# Designing a minibinder for lactoylglutathione lyase

The target is lactoylglutathione lyase from Bacteroidota, or possibly one domain of it.

Target sequence: MRIDHMALYTFQLEAMRAFYIKYFGATSNEKYLNPRKGFASYFLSFGQEGTPGGGARLEIMQKEQVPAHGLGAGAEYIGLTHLALAVGTRPEVDALTERLRADGYPVVGEPRTTGDGYYESVVLDPDGNRLELVAE

Starting binder: GLKEELAKAIALFFKKFPEIKEEIEKKNAPIEITVAMDEEEDEPVAMAQLYIPKLNIEILLRVYKENGKWKIKALISVGGKRPKEVELEE

The two are predicted to dock like this:
């Protein structure tokens, strides 16, 4: 078994798509529209070459009448709380963190070695979701 | 038909939200439009997604028939904020 994808709802489908393409090199399928559901979506792939069938995808979705959860940007809560992306070497984690900071995205965790041995930073995406930028 | 009703709905949207139209014109902002239609005989529905990148505005318009009457729903997202849901009427 493997995780095929994870999904999130957003109020800014295109801005979220553009963010993941620009900073994480995501590839996107064509926009799916379902008129009966008032629904639009993309699947974003973060391919690592040599992985059979590709890696897990991120599905981003926009739909009528989906409420905001009411929590603030970068909130930690019971449930699915972050997405971790392996972004390269430790210097590449540092560089991407600084690029995102310079472009106005919050950095809520500075690059560091965690107690369990990962080198990572924590940033927020356009919707305020927590992204862990992890060294391989 | 459904195609004509979707086109009318897009025109009506900009008539009802002239402030968005004015910002598009002021900033010469391109508009990206994607459409989909489901032409089931008894329950036709069409959708347009409008994206204005310069303004970070995303609009979903859905056009459907209810009780023999065409209805238009719009979901308007500005700057990633909680969207405004409206039903449009002429």
């Amino acid at each position: 078994m493997r995780i095929d994808h994870m999904a999130l709802y957003t109020f800014q489908l295109e801005a979220m798509r553009a963010f993941y393409i620009k900073y994480f090199g995501a590839t996107s399928n064509e926009k799916y529209l379902n008129p009966r559901k008032g629904f639009a979506s993309y699947f974003l792939s973060f391919g690592q070459e040599g992985t059979p069938g590709g890696g897990a995808r991120l599905e981003i979705m926009q739909k009528e009448q989906v409420p905001a959860h009411g929590l603030g940007a970068g909130a930690e809560y019971i449930g699915l709380t972050h997405l971790a992306l392996a972004v390269g070497t430790r210097p590449e984690v540092d560089a991407l963190t600084e690029r995102l900071r310079a472009d106005g995205y919050p950095v809520v965790g500075e690059p560091r070695t965690t107690g369990d041995g990962y080198y990572e930073s924590v940033v927020l995406d356009p919707d305020g979701n927590r992204l862990e930028l992890v060294a391989e | 038909g459904l195609k004509e009703e979707l086109a009318k709905a897009i025109a009506l949207f900009f008539k009802k939200f002239p402030e968005i139209k004015e910002e598009i014109e002021k900033k010469n902002a391109p508009i990206e439009i994607t459409v989909a239609m489901d032409e089931e005989e008894d329950e036709p529905v069409a959708m347009a997604q409008l994206y204005i990148p310069k303004l970070n505005i995303e609009i979903l318009l859905r056009v459907y028939k209810e009780n023999g009457k065409w209805k238009i729903k719009a979901l308007i997202s500005v700057g990633g904020k909680r969207p405004k849901e409206v039903e449009l009427e002429e």

Every structure and outcome here is a computer prediction rather than a laboratory measurement.

## Variant 1

Q: Binder Gln49, on the second strand, hydrogen-bonds to target Glu14 and Lys31. What does p.Gln49Tyr do?

A: The calculation favors it, and it becomes the running best. The ring lies against target Glu14, Lys31, Ala40 and Gln62, and its hydroxyl can hydrogen-bond to Gln62. Broader packing probably outweighs the lost bonds.

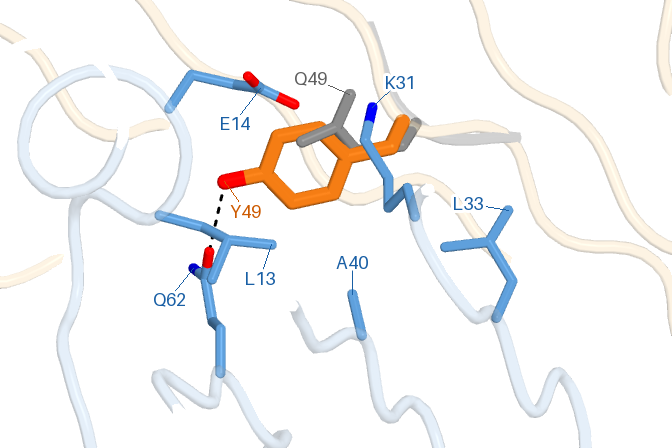
The p.Gln49Tyr change near target Glu14, Lys31, Ala40 and Gln62, with the old side chain gray, the new one orange and target residues blue. The close-ups each come from a single predicted structure, whose polar contacts are dashed; a bond that most other predictions lack is treated as absent in the text.

## Variant 2

Q: Binder Tyr51 rests on target Glu14, while loop residue Lys81 grazes target Phe11. How do p.Tyr51Arg and p.Lys81Trp fare together?

A: The variant ranks lower and is dropped. Arg51 meets Glu14 without forming a salt bridge, and Trp81 finds no lasting contact. Either change could be responsible.

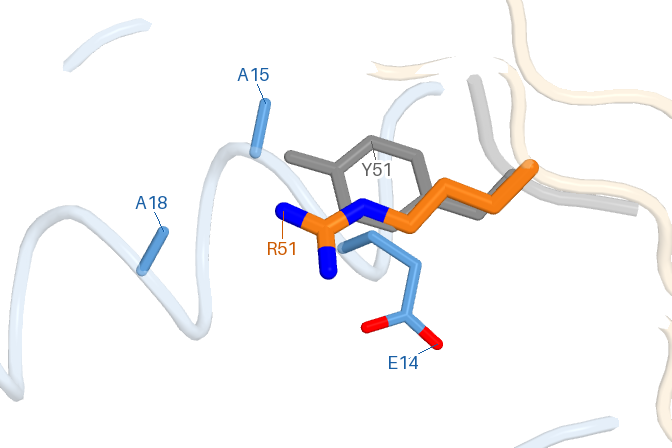
The p.Tyr51Arg change beside target Glu14, Ala15 and Ala18.

## Variant 3

Q: Binder Leu60 packs against target Glu64, with which binder Lys73 forms a salt bridge. What follows from p.Leu60Tyr with p.Lys73Ser?

A: Predicted binding is weaker. Both new residues hydrogen-bond to Glu64, and Tyr60 also bonds to the target's Gly38 backbone. These may not repay the lost charge pair, or the ring may fit poorly.

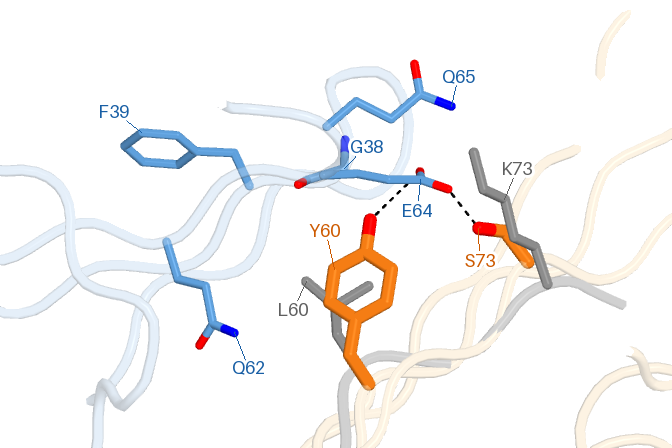
The p.Leu60Tyr and p.Lys73Ser changes near target Gly38 and Glu64.

## Variant 4

Q: Binder Tyr49 covers target Glu14, Lys31, Ala40 and Gln62. Binder Arg62 pairs with target Glu64 and bonds to the Pro35 backbone. What about p.Tyr49Glu with p.Arg62Gln?

A: This is a poorer predicted binder. Glu49 gains a salt bridge to Lys31 but leaves Ala40 and Gln62 and sits near the like-charged Glu14. Gln62 on the binder keeps the backbone bond but loses the salt bridge. Both changes plausibly cost something.

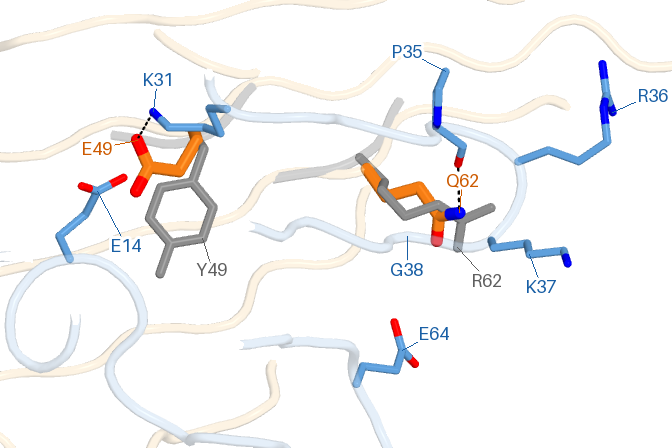
The p.Tyr49Glu and p.Arg62Gln changes near target Glu14, Lys31, Pro35 and Glu64.

## Variant 5

Q: Binder Glu40, in a loop, brushes target Arg36, and binder Arg62 engages target Pro35 and Glu64. How does p.Glu40Ala with p.Arg62Lys compare?

A: It ranks about level, so the running best stays. Ala40 remains marginal. Lys62 keeps the Glu64 salt bridge and bonds to the backbone of Arg36 instead of Pro35.

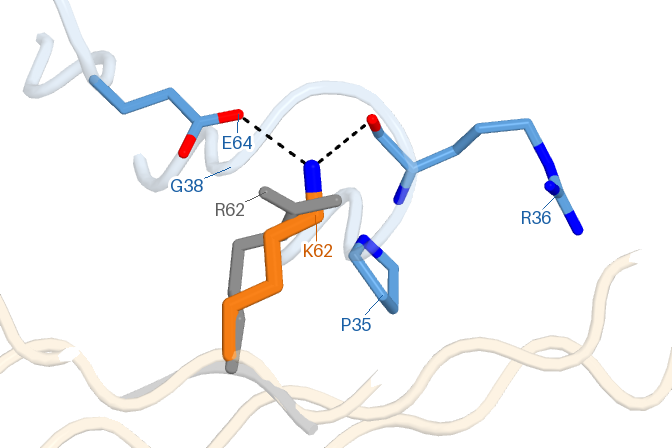
The p.Arg62Lys change among target Pro35, Arg36, Gly38 and Glu64.

## Variant 6

Q: What does p.Arg62Lys do alone, replacing the binder's link to target Pro35 and Glu64?

A: The calculation is again indifferent. Lysine makes the same salt bridge and Arg36 backbone bond as before, suggesting that either positive side chain serves here.

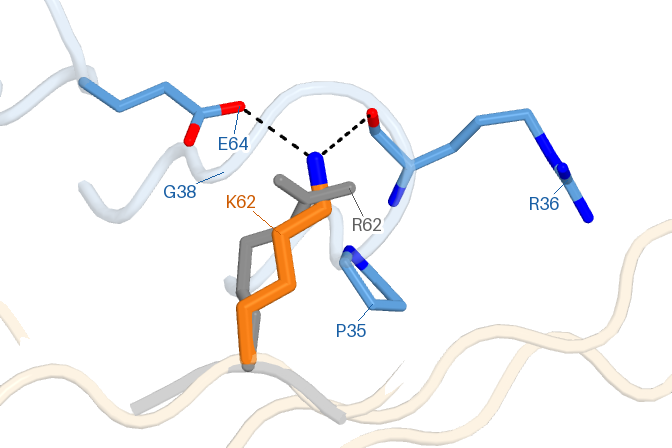
The lone p.Arg62Lys change near target Pro35, Arg36 and Glu64.

## Variant 7

Q: Binder Ala46, on the second strand, hardly reaches target Pro35. What is the effect of p.Ala46Val?

A: Predicted binding is essentially unchanged. Valine gains no real contact with Pro35, so its extra bulk appears to go unused.

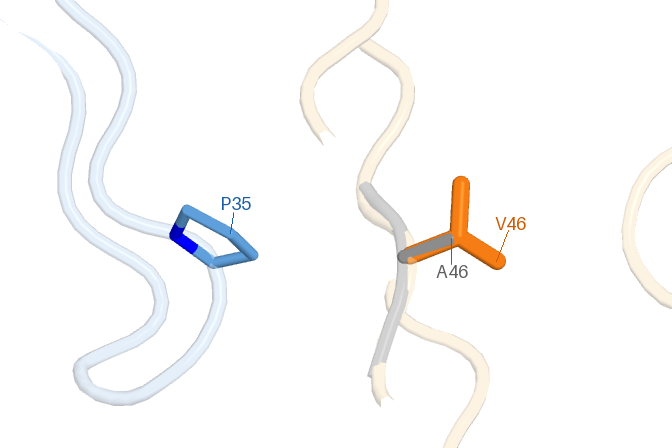
The p.Ala46Val change beside target Pro35.

## Variant 8

Q: On the binder's third strand, Glu58 hydrogen-bonds to the backbone of target Leu13, Glu14 and Ala15, and Leu60 meets target Glu64. How do p.Glu58Phe and p.Leu60Phe fare?

A: The pair is computed to be unfavorable. Phe58 lies on target Gln62, and Phe60 on Gly38 and Glu64. A phenyl ring cannot hydrogen-bond to the backbone, a likely cost at position 58, though Phe60 may share the blame.

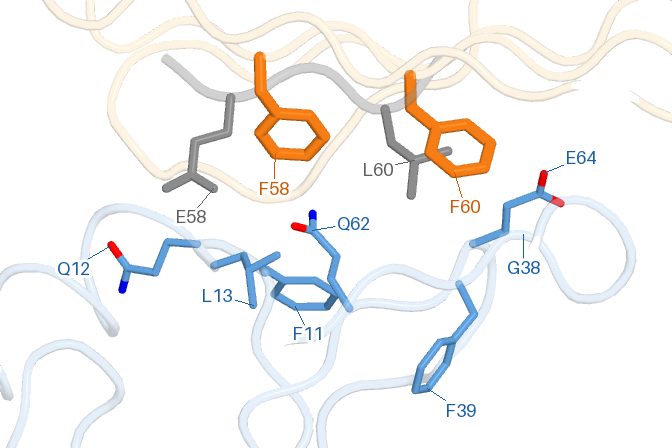
The p.Glu58Phe and p.Leu60Phe changes near target Leu13, Gly38, Gln62 and Glu64.

## Variant 9

Q: Binder Leu60 contacts target Glu64, and loop residue Arg82 skims target Phe11 and Ala68. What comes of p.Leu60Met with p.Arg82Glu?

A: The variant ranks higher, and both changes join the running best. Met60 reaches target Gly38, Gln62, Lys63 and Glu64, while Glu82 settles against Phe11. Flexible methionine may follow this surface better than leucine or a ring, but neither change is tested alone.

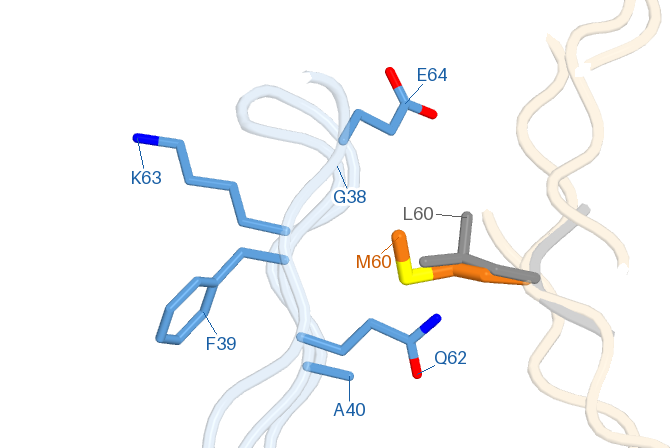
The p.Leu60Met change near target Gly38, Gln62, Lys63 and Glu64.

## Variant 10

Q: Binder Met37, on the first strand, makes only glancing contact with target Pro35. What does p.Met37Leu do?

A: The ranking hardly moves. Leucine is just as peripheral, which probably explains the tie.

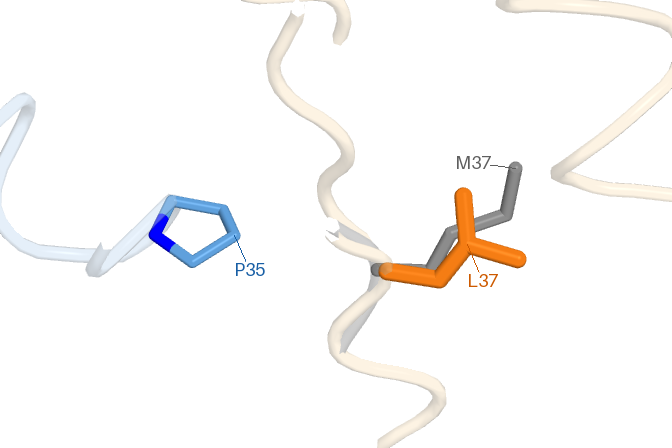
The p.Met37Leu change beside target Pro35.

## Variant 11

Q: Binder Arg62 lies against target Pro35 and pairs with Glu64. How does p.Arg62Lys behave with Met60 and Glu82 in place?

A: It is computed to be neutral and is not kept. Lys62 preserves the salt bridge and bonds to the target's Arg36 backbone, while binder Met60 loses contact with target Lys63 and Glu64.

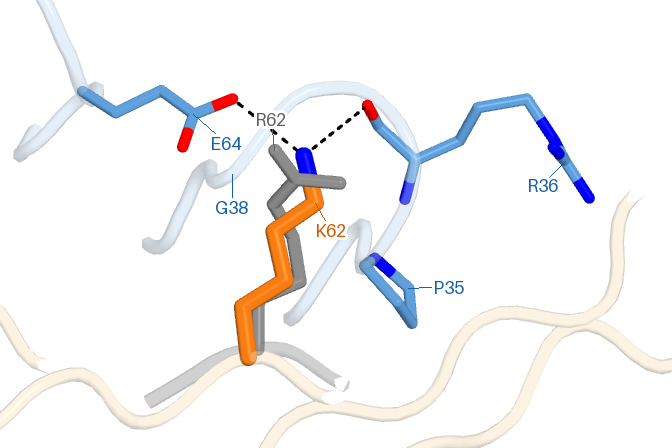
The p.Arg62Lys change with target Pro35, Arg36, Gly38 and Glu64.

## Variant 12

Q: Binder Lys81 and Glu85 lightly touch target Phe11 and Gln65, respectively. What happens with p.Lys81Leu and p.Glu85Arg?

A: Predicted binding stays about the same. Leu81 has no persistent partner. Arg85 hydrogen-bonds to the backbone of target Glu64 and Val66, but binder Glu82 slips off Phe11, so gains and losses may cancel.

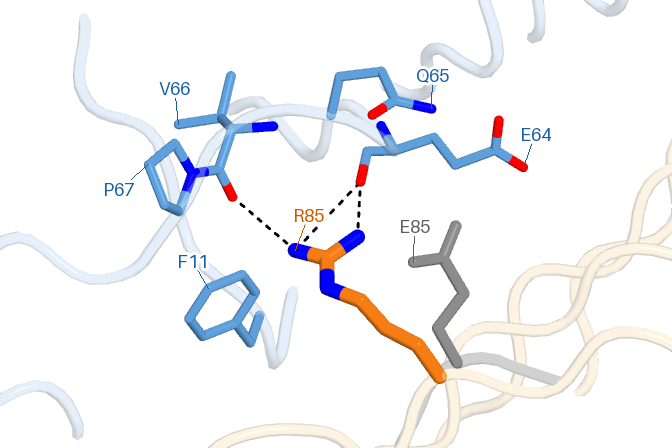
The p.Glu85Arg change near target Glu64, Gln65 and Val66.

## Variant 13

Q: Binder Tyr51 leans on target Glu14, and binder Glu85 just reaches target Gln65. How does p.Tyr51Asn with p.Glu85Asp rank?

A: It roughly ties with the running best. Asn51 still meets Glu14, and Asp85 stays at the fringe. Position 51 seems not to need a ring.

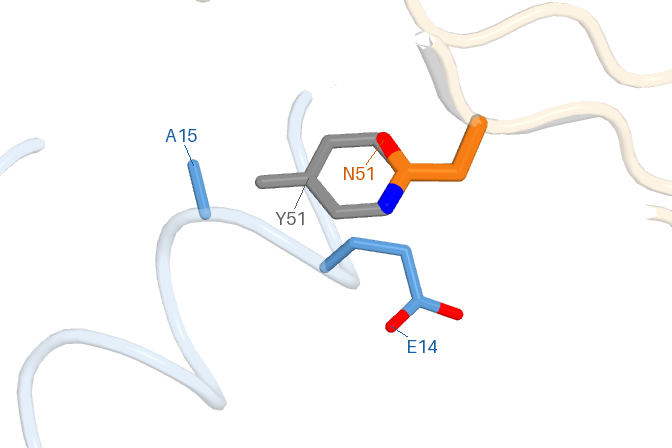
The p.Tyr51Asn change beside target Glu14 and Ala15.

## Variant 14

Q: Binder Asp38 forms a salt bridge with target Arg36, and binder Ala46 grazes target Pro35. What results from p.Asp38Tyr with p.Ala46Phe?

A: The calculation disfavors the pair. Tyr38 packs against Pro35 and Arg36, but the salt bridge disappears, as does binder Glu43's backbone hydrogen bond with Arg36. Phe46 adds little contact. A looser hold on Arg36 is the likely cost, although Phe46 could contribute.

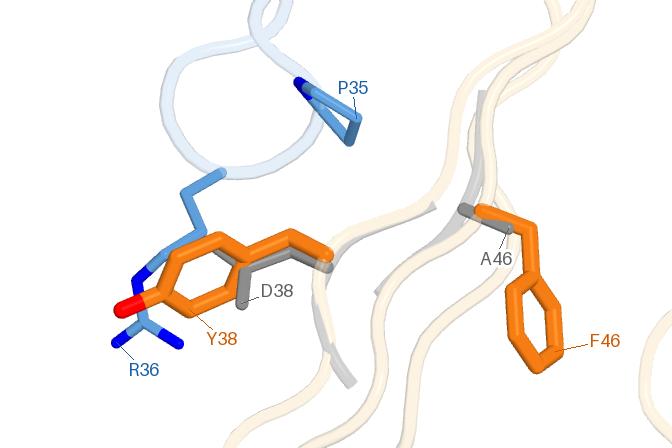
The p.Asp38Tyr and p.Ala46Phe changes near target Pro35 and Arg36.

## Variant 15

Q: Binder Thr34 hydrogen-bonds to target Lys31 and touches Leu33. What does p.Thr34Asp do?

A: Its rank is much the same. Asp34 forms a salt bridge with Lys31, but loses Leu33 and lies near the negative target Glu14, perhaps an even trade.

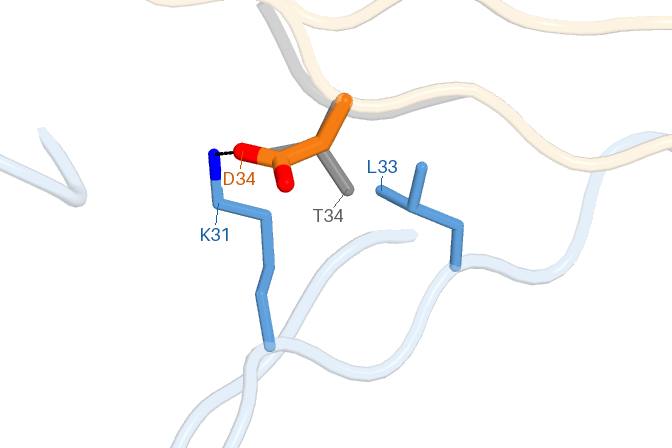
The p.Thr34Asp change beside target Lys31 and Leu33.

## Variant 16

Q: Binder Glu58 bonds to the target backbone from Leu13 to Ala15, and binder Arg62 pairs with target Glu64. How do p.Glu58Asn and p.Arg62Lys fare together?

A: This is a better predicted binder and becomes the running best. Asn58 hydrogen-bonds to target Gln62 and the Phe11 backbone, while Lys62 holds Glu64 and the Arg36 backbone. Since p.Arg62Lys alone was neutral in variant 11, Asn58 probably drives the gain. Its amide offers hydrogen bonds without placing a negative charge near target Glu14.

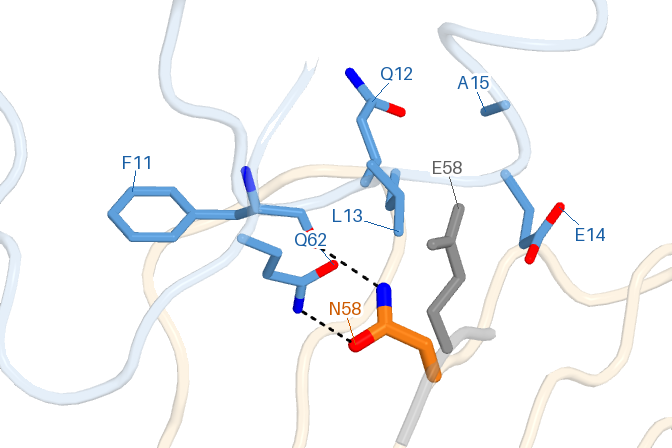
The p.Glu58Asn change near target Phe11, Glu14 and Gln62.

## Variant 17

Q: Binder Val35 scarcely meets target Leu33, and binder Tyr51 rests on target Glu14. What follows from p.Val35Ile with p.Tyr51Arg?

A: Predicted binding is much weaker. Ile35 remains marginal. Arg51 forms a salt bridge with Glu14 but approaches the positive target Arg17, and binder Thr34 loses target Lys31. Arg51 also appears in the disfavored variant 2, which makes it suspect, though it is never tested alone.

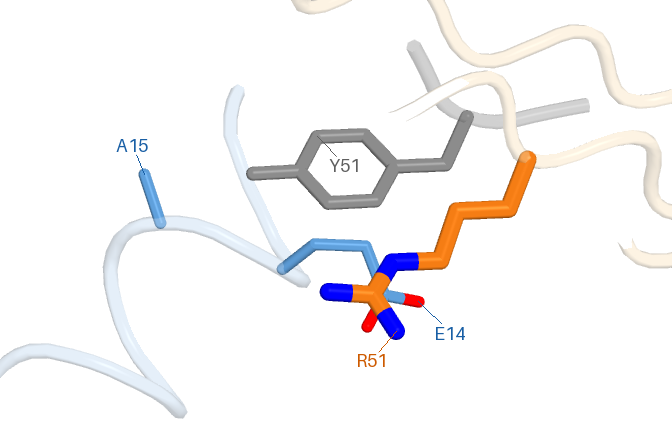
The p.Tyr51Arg change beside target Glu14 and Ala15.

## Variant 18

Q: Binder Tyr49 contacts target Leu33, Ala40 and Gln62, and binder Lys62 holds target Glu64 and the Arg36 backbone. What about p.Tyr49Ile with p.Lys62Thr?

A: The variant ranks far lower. Ile49 retains only Leu33, Thr62 makes neither of lysine's bonds, and binder Asn58 loses both its hydrogen bonds. Shortening two central side chains probably loosens the interface, though their shares cannot be separated.

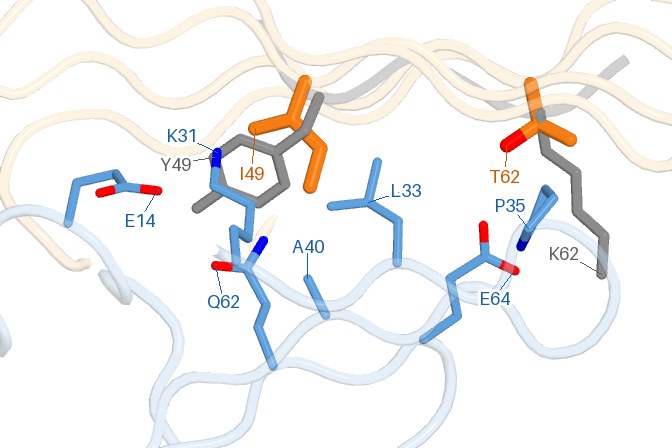
The p.Tyr49Ile and p.Lys62Thr changes near target Leu33, Ala40, Gln62 and Glu64.

## The final design

The overall best is variant 16, carrying p.Gln49Tyr, p.Glu58Asn, p.Leu60Met, p.Arg62Lys and p.Arg82Glu. It ranks far above the start, with a confidently predicted interface.

Final binder: GLKEELAKAIALFFKKFPEIKEEIEKKNAPIEITVAMDEEEDEPVAMAYLYIPKLNINIMLKVYKENGKWKIKALISVGGKEPKEVELEE

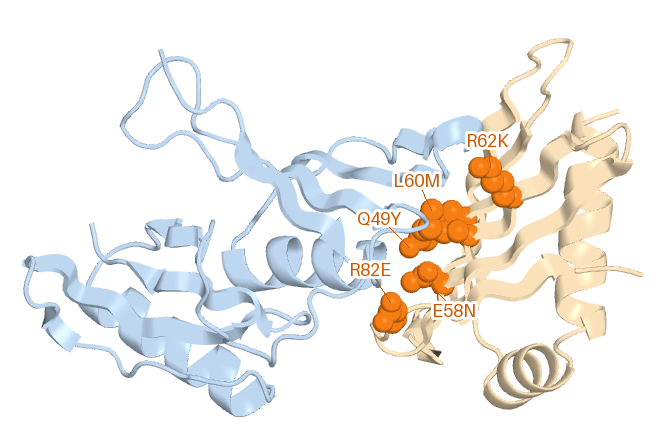
The final complex, with the target pale blue, the binder pale orange and side chains that differ from the start as orange spheres.

## What this target wants

At the center of the binder's sheet, the predictions favor tyrosine at 49, packing against target Leu33 and Ala40 and hydrogen-bonding to Gln62. This is the only gain shown by a single change. They also favor a small neutral amide at 58, bonding to target Phe11 and Gln62, and flexible methionine at 60, over target Gly38 and Phe39. Methionine's gain is shared with binder Glu82, which touches target Phe11.

Around this center, the favored designs keep complementary charges: binder Asp38 and Glu43 against target Arg36, and binder Lys73 plus lysine or arginine at 62 against target Glu64. Binder positions 37, 40 and 85 tolerate the changes tried.

The calculation disfavors variants that replace Tyr49, put rings at 58 or 60, introduce Arg51, or remove the charge at 38, 62 or 73. Each warning comes from paired changes, so these are choices to avoid provisionally.